Antibody Fv variants against a Vibrio YdhG-like domain-containing protein

Target, a YdhG-like domain-containing protein from Vibrio: MQYDLDVRSDHKTLFLLIRRILIEDFKLLETRKQRITSYSTPNGGVCHMRTTKSGVDIGFLKGIHMIDTYNKLTGTGKVMRVLSIKDAELKIIIHYLSQAIKISTTTR

Starting Fv, with its heavy chain (HC) and light chain (LC) each numbered sequentially: VH: QITLKESGPTLVKPTQTLTLTCTVSGFFLDYFNVNWIRQPPGKALEWLGVILDDGSTYYNAAFMSRLTITKDNSKNQVVLTMNNMDPVDTATYYCARSGPYDFGKMLSYWGQGTLVTVSS VL: DIQMTQSPSSLSASVGDRVTITCKASQDISRYLAWYQQKPGKAPKLLIYDASTRETGVPDRFSGSGYGTDFTFTISSLQPEDIATYFCQQYYSYPFTFGQGTKLEIK

This is the structural model for those sequences.
Amino acid sequence: MQYDLDVRSDHKTLFLLIRRILIEDFKLLETRKQRITSYSTPNGGVCHMRTTKSGVDIGFLKGIHMIDTYNKLTGTGKVMRVLSIKDAELKIIIHYLSQAIKISTTTR
Amino acid sequence: QITLKESGPTLVKPTQTLTLTCTVSGFFLDYFNVNWIRQPPGKALEWLGVILDDGSTYYNAAFMSRLTITKDNSKNQVVLTMNNMDPVDTATYYCARSGPYDFGKMLSYWGQGTLVTVSS
Amino acid sequence: DIQMTQSPSSLSASVGDRVTITCKASQDISRYLAWYQQKPGKAPKLLIYDASTRETGVPDRFSGSGYGTDFTFTISSLQPEDIATYFCQQYYSYPFTFGQGTKLEIK
């Protein structure tokens, strides 16, 4: 599973920090899949996360609806956007996570 | 590491105003709620009120006439003000964090509490 | 306001016993119920939220169940360190309200 690679990555410390925020602070449900680890509310999927060579990537499933306050979102797909994280800039990370969760719980 | 710590006077005279400060660390008040709860000695917990991530407040009706909760997000501080204290208000006062979402409103992190005694 | 009625008010049990505490809400609160452990002189500690979900780091012997108005908290095999008062609490609506507590002792 991708999770097993993530916890052995050079970026495992950053991955586990963000994972703890997702689970303990935001109470999201973790689902570990073969190629990705997903995070959801009772109302549906919010994001998925994996390590890369340079850090941690968070893919926001409804990313097109997010306001990119810090100009850190990438991606050209219909709905998904990616936050690529290299450092534990917690306020920025929490800003994007909080927005993504609100979109998942309030969007019609 | 998420922490909350209550500080303020431990002895207050009847009719005086109590001011308690909750200093938080490890999270941002912009994104989480802070609740105030008290526990009279040997009695059940009483929820006093909450200040939300957006600064809105809700108070328990039993205390609403004399209770104010404010915060300063940049100082990581939440302040409880309770007017006209009485000996029945003697209790341990706690601040506790809850999330802003319906599914996250449980009281996940608590301060250690501070005992406030109201007597002449 | 939603009243939370907890029973029993006190309980004495032996190490290894199965312990059950119940909590009844005066109206439907869905799954929005938490269980706390409070040891003497300490702040409450969250054990169970959403009626049945264990908080991170809480031992498997602690469990919860229920939905709506009737909720149960169970310690499957009582340990000496479980001496405490246990509270239920609803977070369905403001004001948040607590059960009266159950004082658990080991005989």

All structures and binding effects described here are predicted by computation, not measured at the bench.

1. The first candidate makes two changes to the starting design, HC F32K in CDR-H1 and HC R97H in CDR-H3. In that baseline, the phenylalanine rests against target D25 and F26, and the arginine forms a salt bridge with D25. The pair is predicted to be strongly deleterious. The candidate cannot be placed reliably on the target, so its contacts are unknown. Removing both an aromatic ring and a dependable positive charge from one patch is a plausible cause, since histidine is shorter than arginine and mostly uncharged.

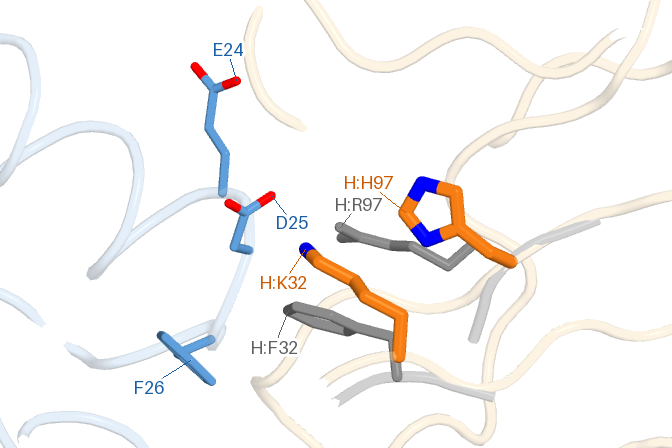
HC F32K and HC R97H overlaid on the baseline pose near target E24, D25 and F26, with old side chains gray, new ones orange and target residues blue. In every panel, a dashed line is a polar contact in that particular model; the text goes by what most predictions agree on, which may be fewer bonds.

2. LC T53R replaces a CDR-L2 threonine that has no consistent contact with the target. This candidate ranks higher and becomes the baseline. The arginine donates a hydrogen bond to the backbone of target K27, in a loop. Its length probably lets it span a gap that threonine cannot.

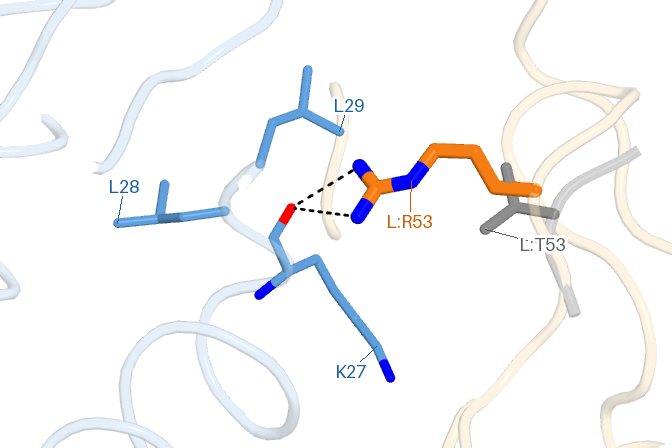
LC T53R beside target K27, L28 and L29.

3. HC Y101F in CDR-H3 comes with the framework change LC Y49L. HC Y101 hydrogen-bonds to the backbone of target F26 and lies against F26 and I101, while LC Y49 touches target K27. The candidate outperforms the baseline in silico, and both changes carry forward. HC F101 nestles among target F26, S98, I101 and K102, and LC L49 still meets target K27. LC R53 adds packing against that lysine and a hydrogen bond to the target L28 backbone, although the salt bridge from HC D53 to target K102 and the contact from HC F103 to target T105 disappear. The largely nonpolar site around HC 101 may prefer a ring without a hydroxyl, but neither change is tested alone.

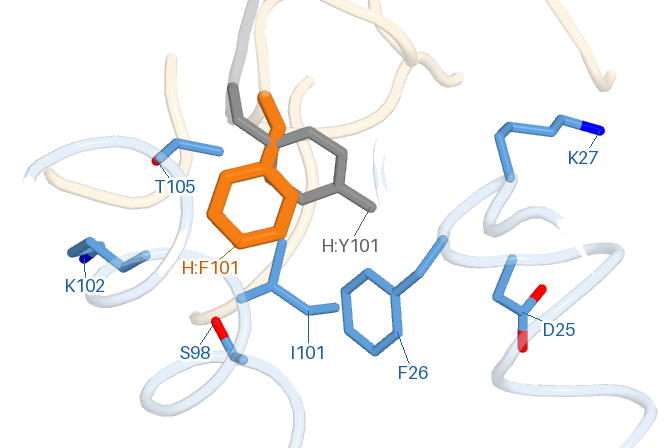
HC Y101F among target F26, S98, I101 and K102.

4. HC G104A and HC S108D alter two CDR-H3 residues that only graze target K27. Together they are predicted to be beneficial, and both join the baseline. Each new side chain presses against the lysine, and the aspartate also forms a salt bridge with it. HC D53 regains target K102, and HC F103 regains target T105. Lysine has a hydrocarbon stem and a charged tip, so a methyl group and a carboxylate plausibly complement both parts, though their separate contributions are unresolved.

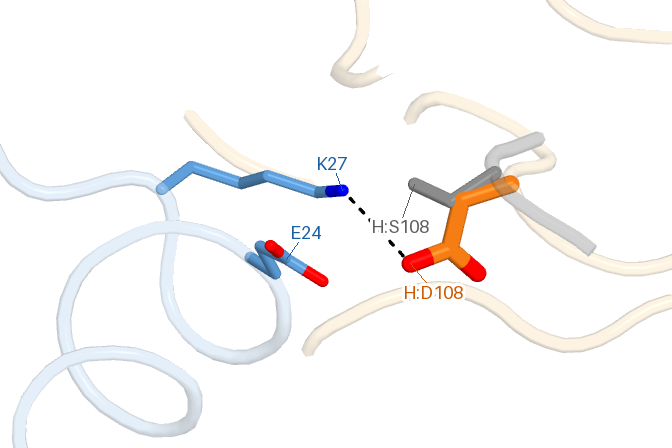
HC S108D near target E24 and K27.

5. HC R97Q and HC F103V replace the arginine paired with target D25 and a CDR-H3 ring that spans target K27, L28, T41, P42, I101 and T105. The candidate ranks far lower and is dropped. No dependable bound arrangement emerges. Glutamine lacks the charge for a salt bridge and valine covers much less surface than phenylalanine, so either loss could be responsible.

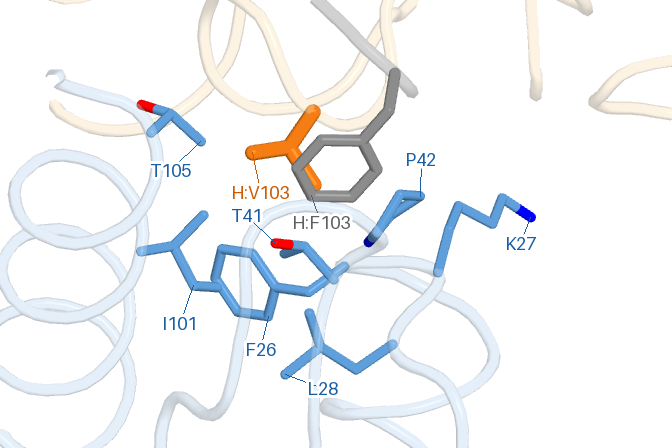
HC F103V with target K27, L28, T41, P42, I101 and T105.

6. HC F28W and HC D30W put two tryptophans into CDR-H1. In the baseline, the phenylalanine sits on helical target residues L90, K91 and I94, and the aspartate pairs with K91. In silico, the candidate underperforms by a wide margin. HC W28 retains target L90 and I94 but not K91, which HC W30 only brushes and HC Y31 no longer contacts. The likely cost is the lost salt bridge and packing around that lysine, for which larger rings do not compensate.

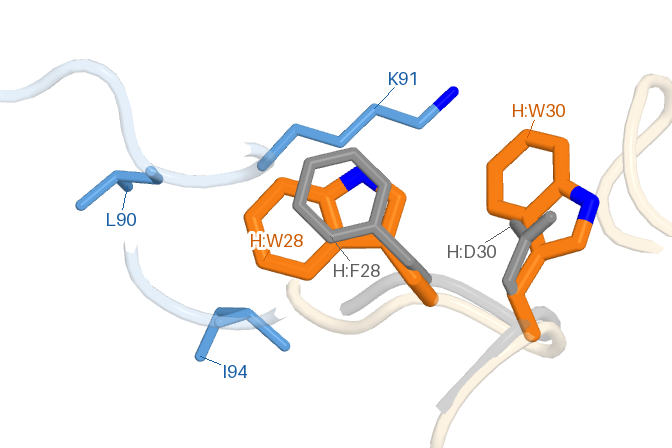
HC F28W and HC D30W beside target L90, K91 and I94.

7. This candidate combines HC A104D with LC R53D. Both existing side chains lie against target K27, and the arginine also hydrogen-bonds to the backbone of target I23, K27 and L28. The predicted effect is strongly deleterious, leaving the baseline in place. The complex is too uncertain for contacts to be read. Although acids might seem suited to a nearby lysine, aspartate cannot donate hydrogen bonds to backbone carbonyls. Extra negative charge may also be unwelcome where HC D108 and LC E55 already pair with target K27.

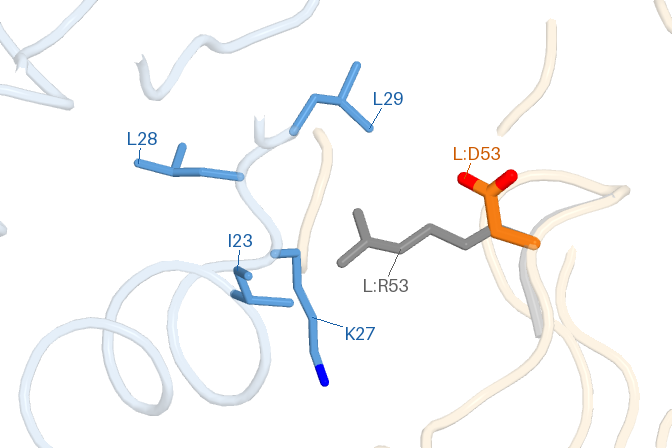
LC R53D overlaid on the baseline pose near target I23, K27, L28 and L29.

8. HC G99S adds a small side chain at a CDR-H3 position with no persistent target contact. The change is predicted to be neutral and is not kept. The serine just reaches target D25, while HC P100 picks up target K102 and HC Y31 loses target S98. There appears to be room for serine, but little for it to do.

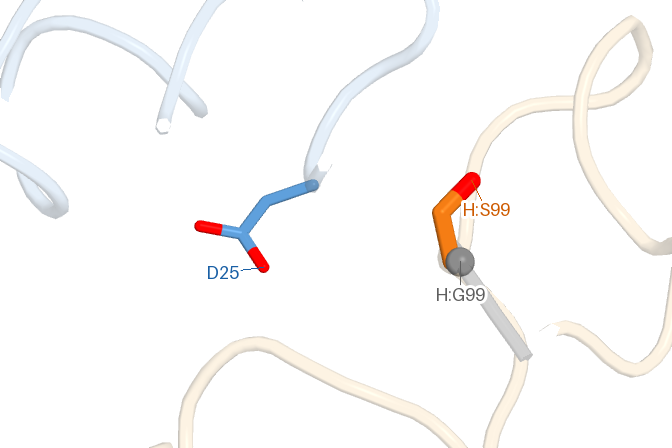
HC G99S next to target D25.

9. HC Y31K and LC L49K introduce a lysine into each chain. The CDR-H1 tyrosine lies along target K91, I94, H95 and S98 and hydrogen-bonds to H95, while the leucine touches target K27. This pair ranks far below the baseline. HC K31 keeps only target I94, and LC K49 brings its positive charge close to target K27 as it packs there. Also gone are the links from HC F28 to target L90, HC D30 to target K91 and LC R53 to target I23. Poorer coverage of the helix and charge repulsion may both contribute.

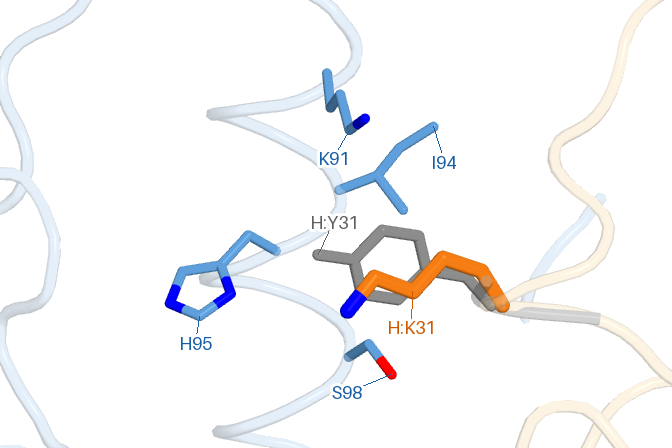
HC Y31K along target K91, I94, H95 and S98.

10. HC P100I and HC D108Y replace a CDR-H3 proline that skims target F26 and the aspartate that packs and pairs with target K27. The candidate underperforms in silico and is set aside. The isoleucine only grazes target S98. The tyrosine contacts target D25 and K27 and hydrogen-bonds to the D25 backbone, but cannot form a salt bridge. HC D53 also loses target K102, HC F103 loses target T105, and LC R53 loses target I23. The new contacts apparently fail to repay these losses, and removing proline may loosen the loop as well.

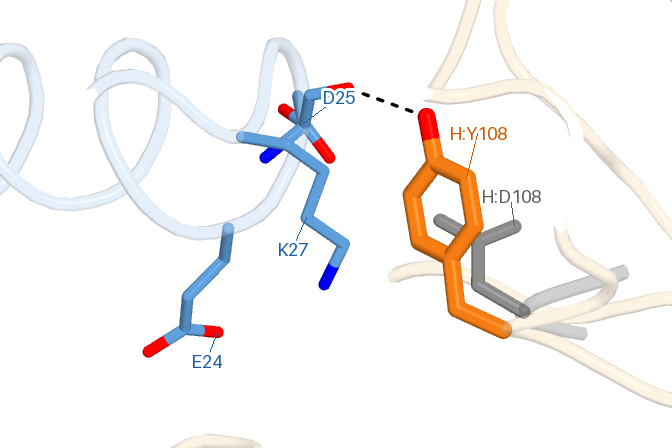
HC D108Y near target E24, D25 and K27.

11. HC L52R changes a CDR-H2 residue with no regular target contact, and LC L49Y restores tyrosine where leucine touches target K27. The candidate ranks about level with the baseline, which stays as it is. HC R52 finds no lasting partner. LC Y49 rests on target K27, while LC R53 gives up its packing there and its hydrogen bond to target I23. LC 49 seems to accept either residue, which hints, without proving it, that HC Y101F matters more in candidate 3.

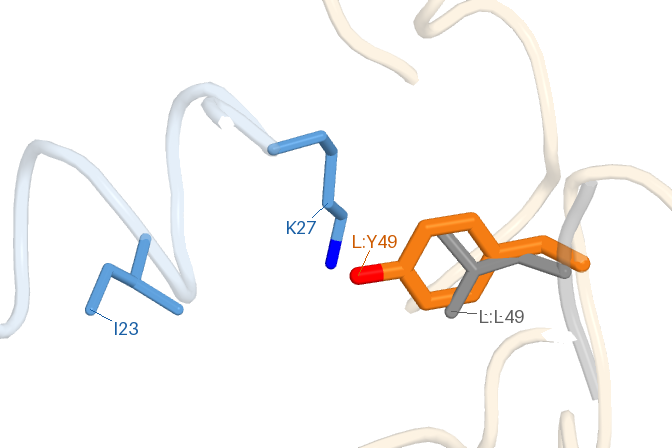
LC L49Y beside target I23 and K27.

12. HC R97H and HC A104F replace the salt-bridge partner of target D25 and the alanine against target K27. The combination is predicted to be highly deleterious. The histidine makes no stable target contact. The phenylalanine reaches target F26 and K27, but HC F103 loses target L28, HC M106 loses target K27, and LC R53 loses target I23. The missing salt bridge is a likely cause, and the bulky ring may also displace its neighbors.

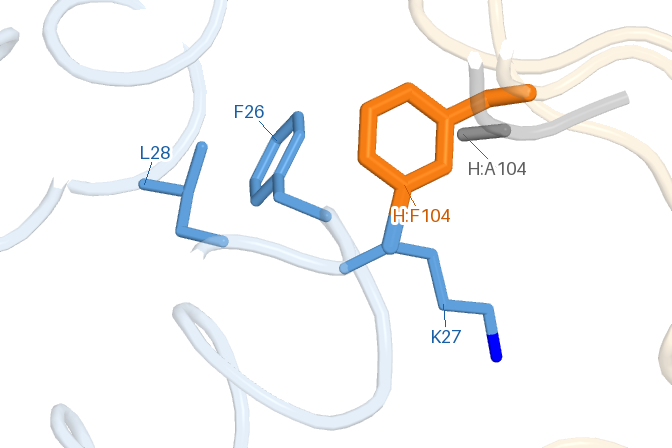
HC A104F with target F26, K27 and L28.

13. HC K105L in CDR-H3 and LC Y32F in CDR-L1 alter residues that do not consistently touch the target. Their combined effect is predicted to be neutral, and neither carries forward. The new side chains likewise make no lasting contact, though HC P100 gains one with target K102. These positions probably matter little because they lie outside the interface.

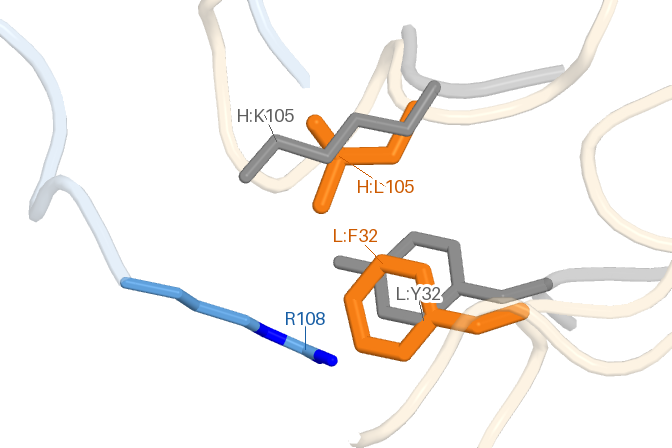
LC Y32F and HC K105L shown with target R108.

14. HC R97T accompanies HC F103Y. The arginine pairs with target D25, and the phenylalanine lies between target K27, L28, T41, P42, I101 and T105. The result ranks much lower than the baseline. The threonine has no settled target contact. The tyrosine gains a hydrogen bond to the target F26 backbone but loses L28 and T105. HC Y109 now hydrogen-bonds to target D25, while HC D53 separates from target K102. New hydrogen bonds seem a poor exchange for the lost salt bridges and packing, but the tyrosine's own effect cannot be separated out.

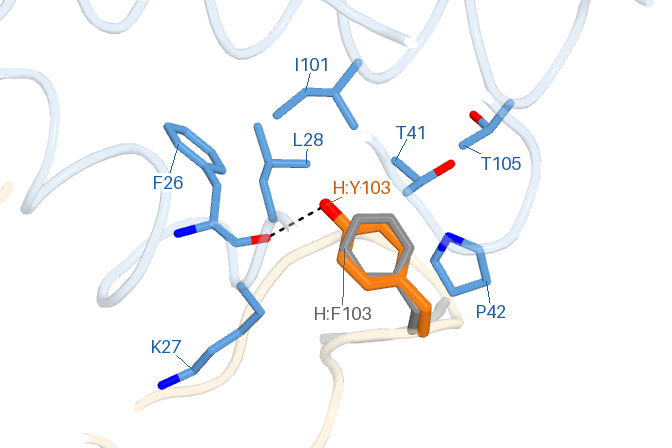
HC F103Y among target F26, K27, L28, T41, P42, I101 and T105.

15. HC F28W and HC F103M replace two phenylalanines, the first on target L90, K91 and I94, the second reaching from target K27, L28, T41 and P42 to I101 and T105. This candidate greatly underperforms in silico. The tryptophan holds only target I94, and the methionine only target I101 and T105. HC D30 and HC Y31 both lose target K91, and HC F101 loses target F26. Such widespread losses suggest that shape matters here as well as hydrophobicity.

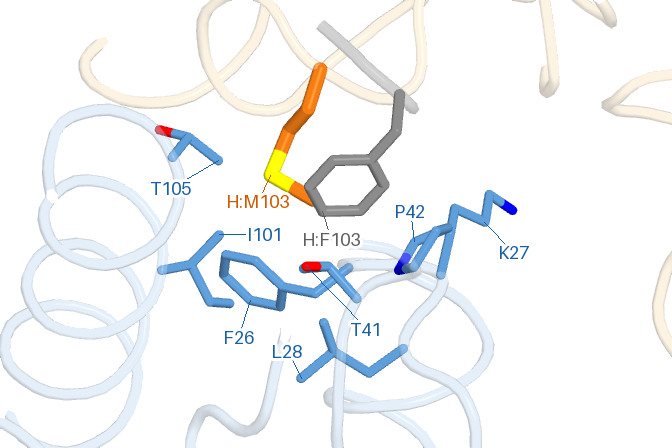
HC F103M with target K27, L28, T41, P42, I101 and T105.

16. HC F32N, alone, replaces the ring lying against target D25 and F26. The change is predicted to be deleterious and is not adopted. The asparagine makes no sustained target contact, HC F28 loses target L90, and LC L49 loses target K27. A small polar side chain probably cannot fill the ring's place, a preference for aromatic packing that also fits candidate 1.

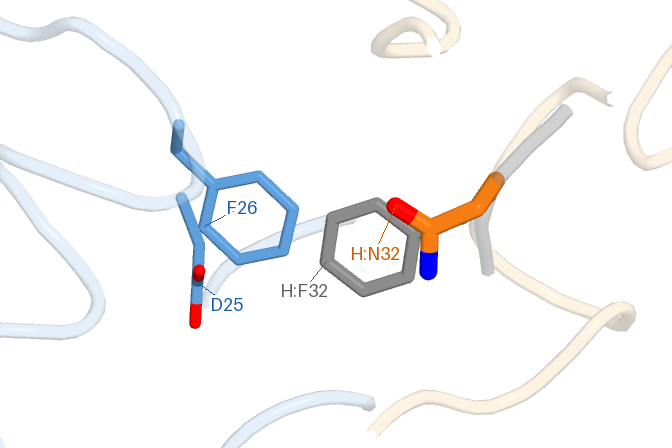
HC F32N beside target D25 and F26.

17. HC F103I, alone, puts a branched aliphatic side chain in place of the ring contacting target K27, L28, T41, P42, I101 and T105. It ranks far lower than the baseline. The isoleucine reaches only target I101 and T105. In CDR-H1, HC F28 loses target L90, and HC D30 and HC Y31 lose target K91. This single change isolates the importance of HC F103, whose flat ring likely bridges the target's loops and helix and helps seat the whole Fv.

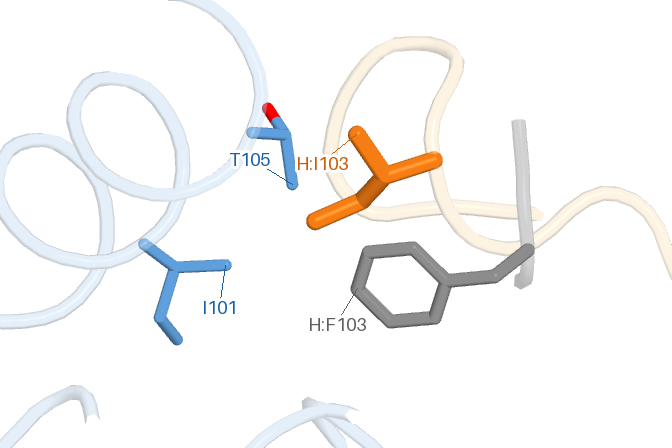
HC F103I near target I101 and T105, with the baseline binder overlaid on the candidate's pose.

The best design overall is candidate 4, carrying HC Y101F, HC G104A, HC S108D, LC Y49L and LC T53R. It ranks far higher than the starting design, and its interface is predicted with confidence.

Final sequence: VH: QITLKESGPTLVKPTQTLTLTCTVSGFFLDYFNVNWIRQPPGKALEWLGVILDDGSTYYNAAFMSRLTITKDNSKNQVVLTMNNMDPVDTATYYCARSGPFDFAKMLDYWGQGTLVTVSS VL: DIQMTQSPSSLSASVGDRVTITCKASQDISRYLAWYQQKPGKAPKLLILDASRRETGVPDRFSGSGYGTDFTFTISSLQPEDIATYFCQQYYSYPFTFGQGTKLEIK

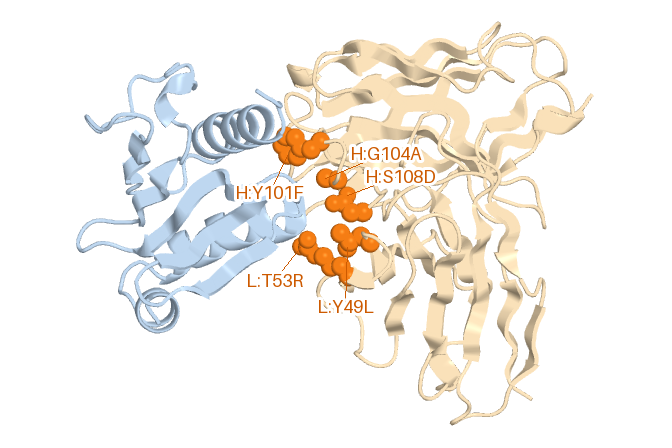
The whole final complex, with the target pale blue, the binder pale orange and side chains that differ from the start shown as orange spheres.

The predictions favor a binder that surrounds target K27. That means acids at HC 108 and LC 55 for its charge, and packing from HC A104, HC M106 and a leucine or tyrosine at LC 49. Arginine at LC 53 supplies hydrogen bonds to the nearby target backbone, and LC T56 rests on target E24.

They also favor aromatic rings across the adjoining surface. Phenylalanine has the most direct support at HC 103, between the target's loops and helix, and at HC 32, over target D25 and F26. Paired changes support HC F28, HC Y31 and HC F101 along the target helix from L90 to K102. Salt bridges complete the modelled interface, joining HC R97 to target D25, HC D30 to target K91 and HC D53 to target K102. Every candidate lacking HC R97 ranks far lower, though each carries a second change.

The predictions disfavor non-aromatic replacements for HC F103 or HC F32. On the less direct evidence of paired changes, they also argue against tryptophan at HC 28 or HC 30, lysine at HC 31 or LC 49, a bulky or acidic residue at HC 104, an acid at LC 53, and giving up the acid at HC 108.